Designing an antibody against apoptosis inhibitor 5

The target was apoptosis inhibitor 5 from a flowering plant of the Pentapetalae, possibly just one domain of the protein.

Target sequence: MAETSDDSPDVEKLYEYGERLNDAKDKFQHASDYEAILKATEEGSVKVKQLAAQLVPKFFKYFPTLSDRALNRHLELCEDDELGVRVQAIRGLPLLCKENPEHLPRIVDALGLLLLPAGETVERDAVHKALMTLLRRDIKSEFFCDG

Starting antibody Fv: VH: QVQLVQSGAEVKKPGASVKVSCKASGYSYSLSRISWVRQAPGQGLEWMGVIIGSDITHYAQKLQGRVTMTTDTSTSTAYMELRSLRSDDTAVYYCARTKYLPMGVWGQGTTVTVSS VL: DIQMTQSPSSLSASVGDRVTITCRASEDVSVYLSWYQQKPGKAPKLLIYAINELKTGVPSRFSGSGSGTDFTLTISSLQPEDFATYYCQQLRLPITFGQGTKLEIK

Predicted starting complex, target first:
Amino acid sequence: MAETSDDSPDVEKLYEYGERLNDAKDKFQHASDYEAILKATEEGSVKVKQLAAQLVPKFFKYFPTLSDRALNRHLELCEDDELGVRVQAIRGLPLLCKENPEHLPRIVDALGLLLLPAGETVERDAVHKALMTLLRRDIKSEFFCDG
Amino acid sequence: QVQLVQSGAEVKKPGASVKVSCKASGYSYSLSRISWVRQAPGQGLEWMGVIIGSDITHYAQKLQGRVTMTTDTSTSTAYMELRSLRSDDTAVYYCARTKYLPMGVWGQGTTVTVSS
Amino acid sequence: DIQMTQSPSSLSASVGDRVTITCRASEDVSVYLSWYQQKPGKAPKLLIYAINELKTGVPSRFSGSGSGTDFTLTISSLQPEDFATYYCQQLRLPITFGQGTKLEIK
């Protein structure tokens, strides 16, 4: 269990949102918790953003009406100034198009843009592994975004 | 409020070169991807090129051979050098950080005047 | 290169009017379409990215729509501070901008 955190940045609240979503049988009825997680990606501390980078893709498939916002917020985490946030977010990218291939072109485009050698070695490794995961799904749409 | 701070105005003669700097200031910014955009008086925005990391560049075709973009990560500064200046290079030159949010952070602009 | 053509090139309107500006790409740009506002003497300011995503801090009277090659920026009720030049932009390399739409007070 994570230790009790200080008065901010509300990491404890994100754990609560994540646990409610995880335990809920009808997850779609908890859209407000997912929206709070998405909002945390804009304003949160490094720890909050690292946790959000895990939770956003985990529950993505349950909230199709929030999918565009969730995808945009998650892609911004992939370009966060903190390496740990970027790596965690990149590792989650394949999950955002697992159930719904309509998002695959945007994910492949993002991975292509992130493959450039601007980042650290561990970041580039995460990008490569994400691309290999998508290739193993035998998805042709990757040719659409081969830039 | 400005997160990219550019060097001051330049006046140059035709045939000279100009090198404009763009320093990332404020908290924990990275120079992972910097575009340069210019705007001639009364005209629209013209993308000049992008530098990605320290050494990957893509230049606009019309500027190929005359422009060099570099970065110095130790000082968080990007540079754009334009050589063999002509009068139609007179413009305001902007740097902008290009991420998934395209060009969400812009420098204040550097006026370069090329006149004989 | 992908050509971005804006319409109209200039537009006169009154405070409170609804304004639409269009942008056409010469080929499909997917979701990589952004809108910028620029006032004289200032750097451009990002308003909208990914066709319809409002940048944080931009008033909700601004909205974007469209797909593929045809895109629209809408200002639902024009305010005095909205008189400016507007540019669309696509993100595929080489990056290109529309020629701009100057919005003037009537």

The site was mostly helical. It combined acidic residues (E76, E79, D109), arginines (R73, R106) and nonpolar side chains (L75, A110, L113, L114, L116), with D81 and P117 in loops. Target residues carry no prefix here, while H: and L: mark the antibody's heavy and light chains, each numbered sequentially. Nothing was measured in a lab: every structure and outcome was a computed prediction. Each trial was compared with the working design, the best one up to that point.

The first trial, L:Y49R, replaced a framework tyrosine that hydrogen-bonded to E76. The modelled interaction got weaker, and the antibody could not be placed reliably. Arginine might seem a natural partner for E76, but the nearby R73 may have repelled it.

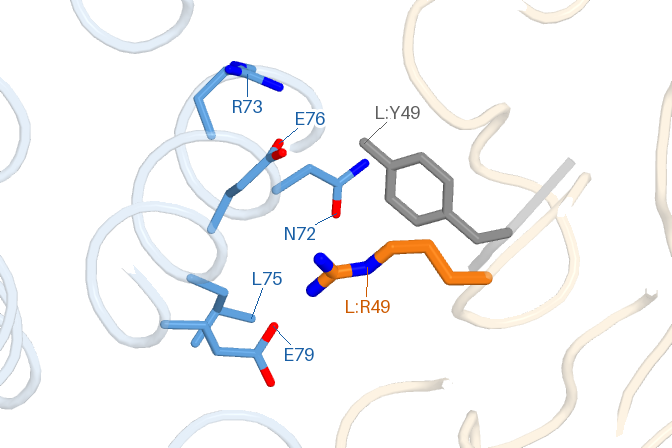
L:Y49R near N72, R73 and E76, with the old side chain gray, the new one orange and target residues blue. Dashes in these pictures mark polar contacts in a single prediction; the discussion ignores those that don't recur across predictions.

H:Y100I changed a CDR-H3 tyrosine that lay against L75 and hydrogen-bonded through its backbone to E79. The modelled interaction became far stronger, and this became the working design. Isoleucine kept the backbone bond and nestled against E79, A110, L113 and L114. H:R33 gained a hydrogen bond to the L113 backbone, while L:Y49 lost its bond to E76. A compact, branched side chain probably fitted this nonpolar patch better than a large ring with a polar tip.

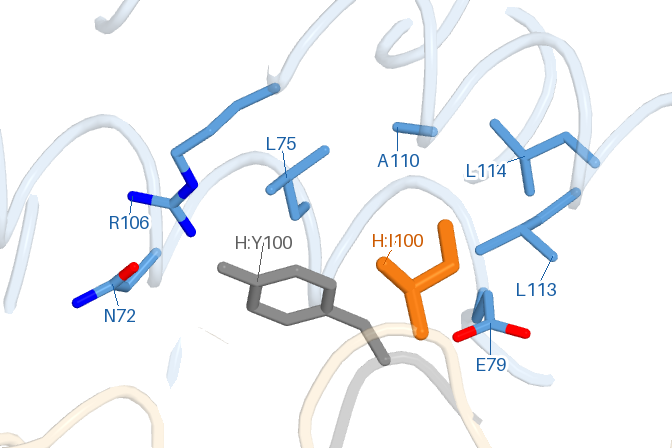
H:Y100I among L75, E79, A110, L113 and L114.

Next, H:R33G and H:I100S together replaced the CDR-H1 arginine bonded to L113 and the isoleucine in that patch. A far weaker modelled interaction followed, with no dependable binding arrangement. Glycine has no side chain to make the bond and serine offers little nonpolar surface, so either or both could have been responsible.

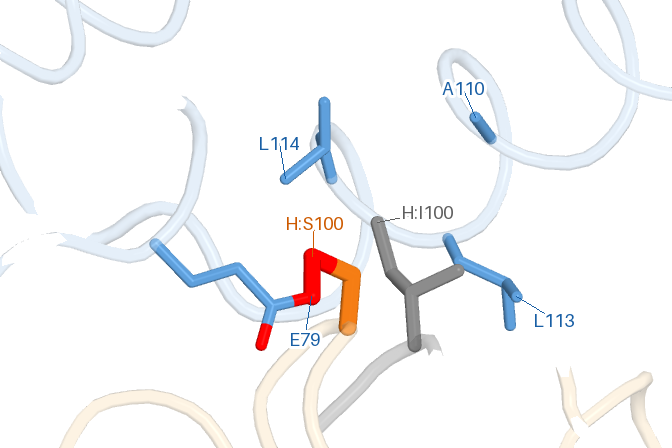
H:I100S with E79, A110, L113 and L114.

H:K99Q altered a CDR-H3 lysine that formed a salt bridge with E76 and rested against E79. This weakened the modelled interaction. Glutamine still touched E79, and L:Y49 regained its bond to E76, but the lysine's salt bridge was gone. So were the H:R97 bridge to D81 and the contacts of H:I52 with P117 and H:I56 with L116. Those wider losses may have mattered more than the charge itself.

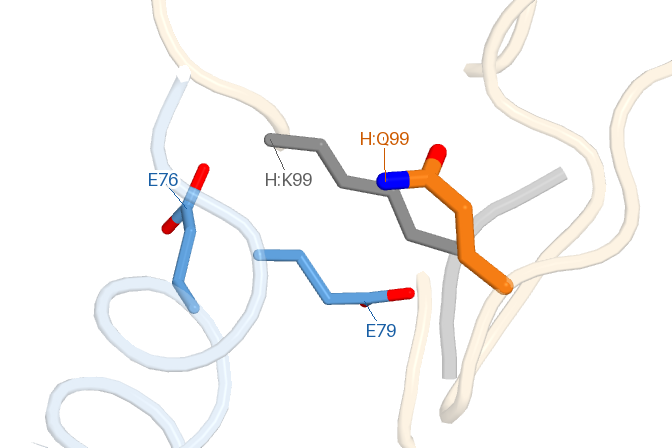
H:K99Q beside E76 and E79.

H:L101V shortened a CDR-H3 leucine in contact with N72 and L75. The modelled interaction came out weaker. Valine touched E76 instead, and although L:Y49 bonded to E76, L:V31 lost contact with R106. Leucine's extra length was probably needed to reach L75.

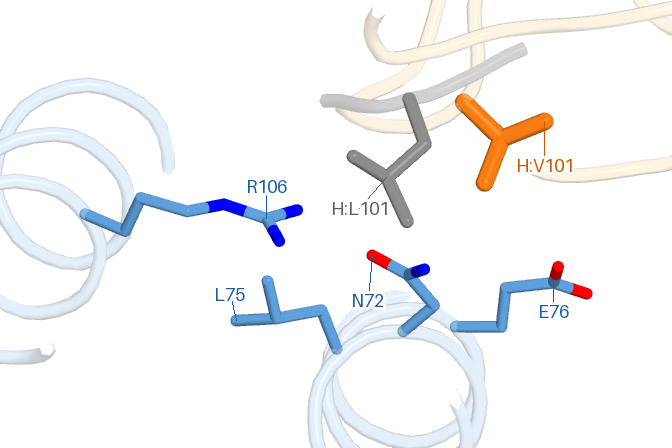
H:L101V with N72, L75, E76 and R106.

In CDR-L3, L:R92L replaced an arginine that had bridged to D109 at the start but now only grazed it. The modelled interaction was much weaker, and no trustworthy complex emerged. So light a contact hardly explained the loss, though a positive charge may have helped near D109 even without a steady salt bridge.

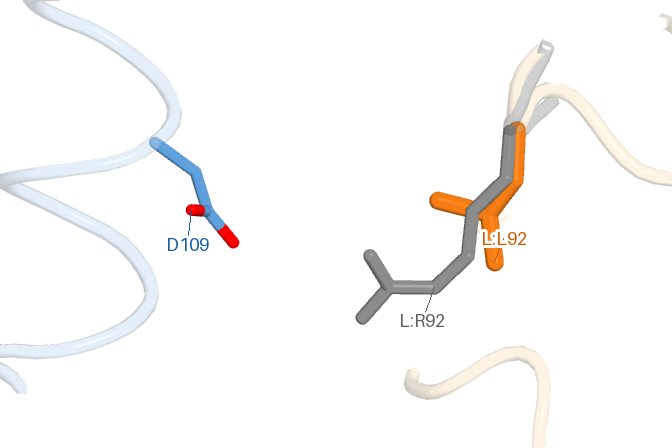
L:R92L near D109.

The following trial paired H:Y27D in CDR-H1 with L:V31E in CDR-L1, where the tyrosine leaned on D81 and the valine on R106. The modelled interaction weakened sharply, leaving the antibody's position uncertain. Aspartate may have been repelled by D81, and glutamate may have spoiled a nonpolar contact with the stem of R106. The two effects could not be separated.

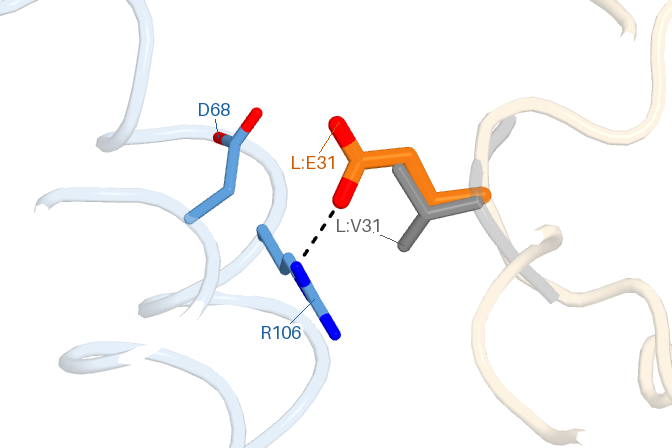
L:V31E with D68 and R106.

L:Y49K returned to the framework tyrosine, which in the working design hydrogen-bonded to R73. The result was a weaker modelled interaction. Lysine formed a salt bridge with E76 but sat close to the positive R73. Elsewhere, L:E53 gained a bridge to R73 and H:Y27 lost contact with D81. With both arginine and lysine disfavored, this spot between opposite charges seemed to suit neutral tyrosine, whose hydroxyl can bond to either.

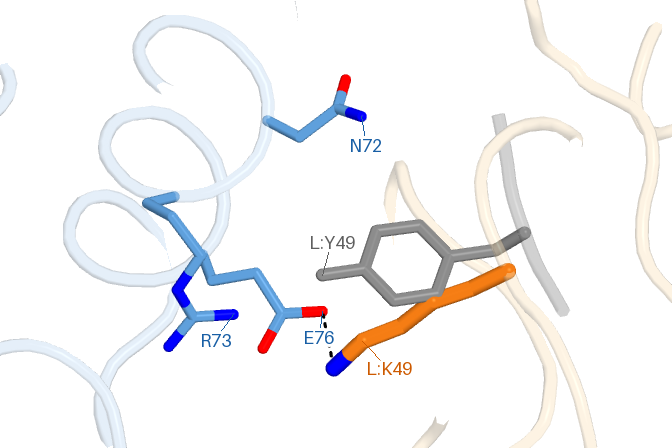
L:Y49K with N72, R73 and E76.

H:H58Y was then combined with H:K99Q. The CDR-H2 histidine had no lasting target contact, while the lysine bridged to E76 and touched E79. The modelled interaction got stronger, and both mutations entered the working design. Glutamine stayed against E79 and L:Y49 bonded to E76, this time without the wider losses seen earlier. Since H:K99Q alone had been unfavorable, H:H58Y evidently made the difference in this pairing. The new tyrosine made no lasting contact either, so its effect was presumably indirect, and it was never tried alone.

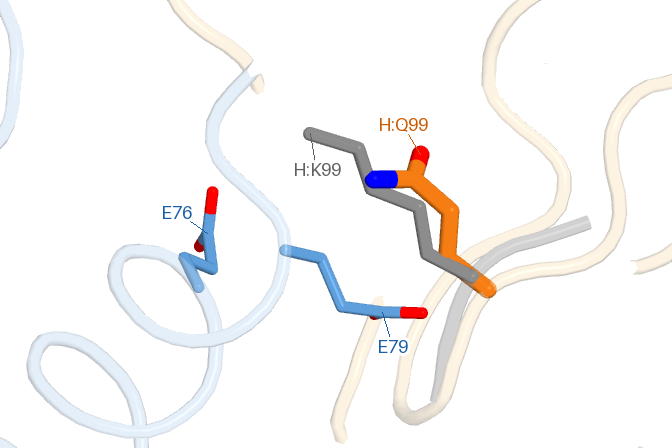
H:K99Q next to E76 and E79.

L:V31A trimmed the valine that rested against R106. The modelled interaction became far weaker, with no reliable placement on the target. Removing just two methyl groups was enough, which suggested that valine's nonpolar bulk mattered here. Its loss could also have contributed to the earlier result with glutamate.

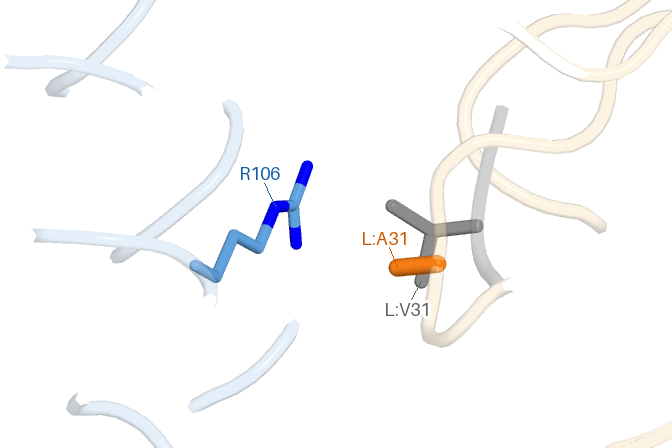
L:V31A near R106.

H:P102L replaced a CDR-H3 proline that had no consistent contact with the target. This strengthened the modelled interaction, and the mutation was carried forward. Leucine only brushed E76, too little to explain the gain. Proline restricts the backbone, so removing it may have let the loop settle more comfortably.

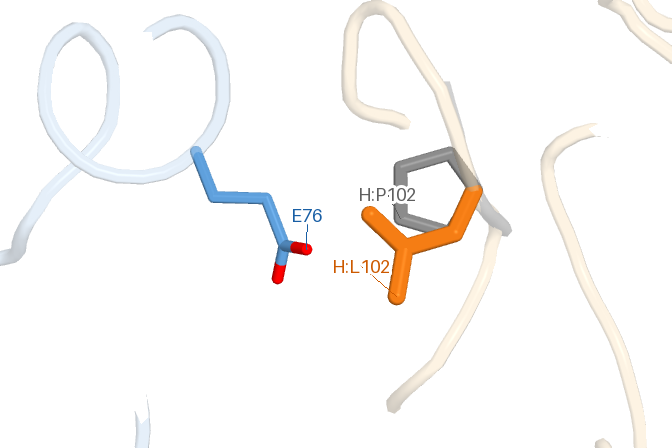
H:P102L beside E76.

H:G53I and H:I100Y came together, changing a CDR-H2 glycine that skimmed P117 and the isoleucine set against E79, A110, L113 and L114. The modelled interaction got much weaker. The new isoleucine touched L116, P117 and A118. Tyrosine kept the backbone bond to E79, touched L75, D109, A110 and L113, and bonded to the R106 backbone. However, H:I56 lost L116, H:L101 lost L75, and L:R92 lost a salt bridge to D109. The larger side chains may have displaced useful neighbors. Tyrosine had already fared worse at H:100, but each mutation's share here was unknown.

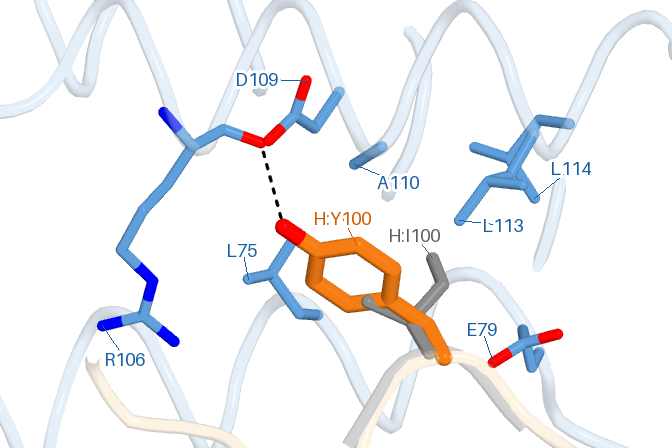
H:I100Y among L75, E79, R106, D109, A110, L113 and L114.

L:A50M enlarged a CDR-L2 alanine that made only glancing contact with N72. A far weaker modelled interaction resulted. Methionine pressed against N72 and L:Y32 gained a hydrogen bond to D109, but H:L101 lost N72, H:Y29 lost E79, and H:R97 lost its bond to the E79 backbone. The extra bulk probably pushed the heavy chain out of position.

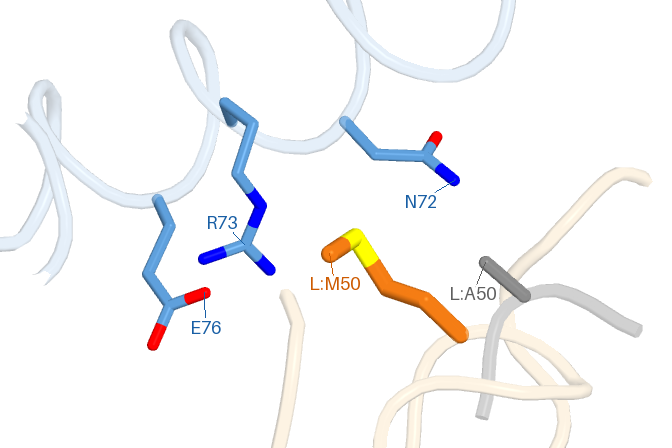
L:A50M with N72, R73 and E76.

H:Y29I was tried with H:I56H. The CDR-H1 tyrosine lay against E79 and R86, and the CDR-H2 isoleucine against L116. The modelled interaction stayed about the same, and neither mutation was kept. The new isoleucine made no sustained contact, while histidine still met L116. Both positions seemed tolerant, although opposing effects could have cancelled.

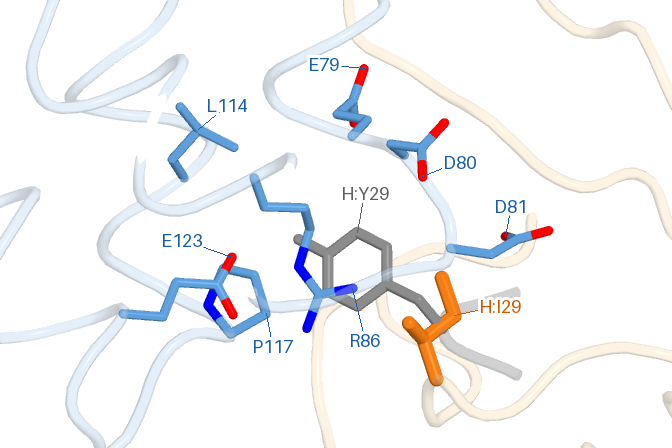
H:Y29I near E79, D81 and R86.

L:T56A replaced a CDR-L2 threonine that touched E43. There was little change in the modelled interaction, so threonine stayed. Alanine lost the contact, which had apparently contributed little.

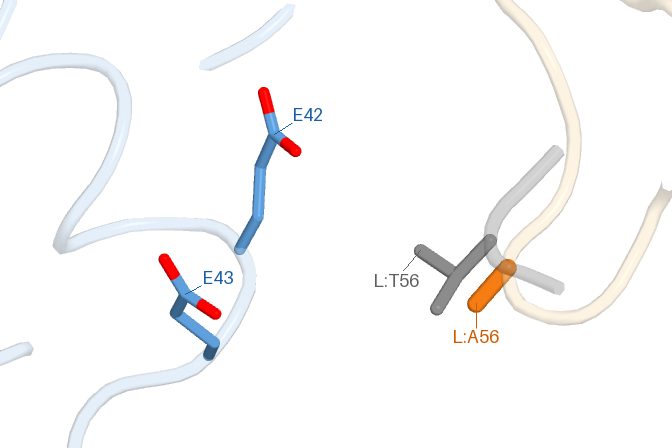
L:T56A near E42 and E43.

H:R97K exchanged a CDR-H3 arginine that bridged to D81 and hydrogen-bonded to the E79 backbone. The modelled interaction was essentially unchanged, and arginine was retained. Lysine kept the salt bridge without the backbone bond, suggesting that the charge was the more useful feature.

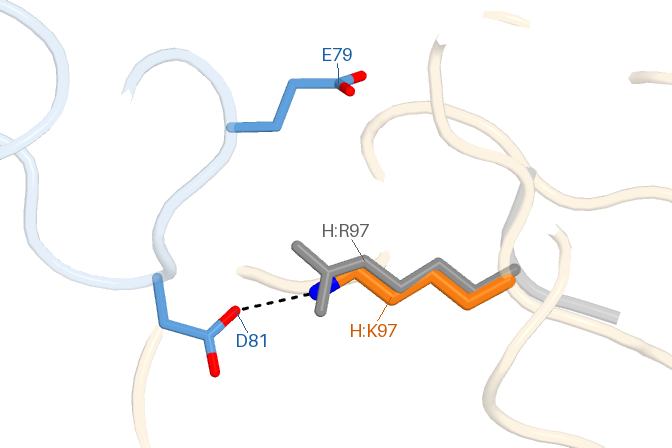
H:R97K with E79 and D81.

The best design overall carried H:H58Y, H:K99Q, H:Y100I and H:P102L. Its modelled interaction was far stronger than the starting design's, and its interface was predicted with confidence.

Final antibody Fv: VH: QVQLVQSGAEVKKPGASVKVSCKASGYSYSLSRISWVRQAPGQGLEWMGVIIGSDITYYAQKLQGRVTMTTDTSTSTAYMELRSLRSDDTAVYYCARTQILLMGVWGQGTTVTVSS VL: DIQMTQSPSSLSASVGDRVTITCRASEDVSVYLSWYQQKPGKAPKLLIYAINELKTGVPSRFSGSGSGTDFTLTISSLQPEDFATYYCQQLRLPITFGQGTKLEIK

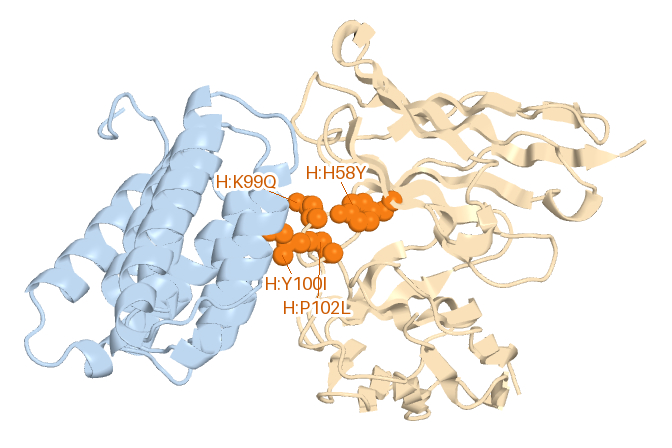
The final complex, with the target pale blue, the antibody pale orange and side chains that differ from the start as orange spheres.

The predictions favored an interface centered on CDR-H3. Isoleucine at H:100 covered A110, L113 and L114 while its backbone bonded to E79, and leucine at H:101 reached N72 and L75. Positive residues met the target's acids: arginine or lysine at H:97 for D81, H:R33 for E79 and L:R92 for D109. The light chain also did best with valine at L:31 against R106, tyrosine at L:49 between R73 and E76, and a small residue at L:50. Leucine was preferred to proline at H:102, and glutamine at H:99 was favored only in the company of H:Y58.

The predictions disfavored a positive charge at L:49, a bulky side chain at L:50, tyrosine at H:100, smaller side chains at L:31 or H:101, and a nonpolar replacement for L:R92. A new contact or salt bridge was no guarantee of a stronger modelled interaction, especially when neighboring residues lost their own.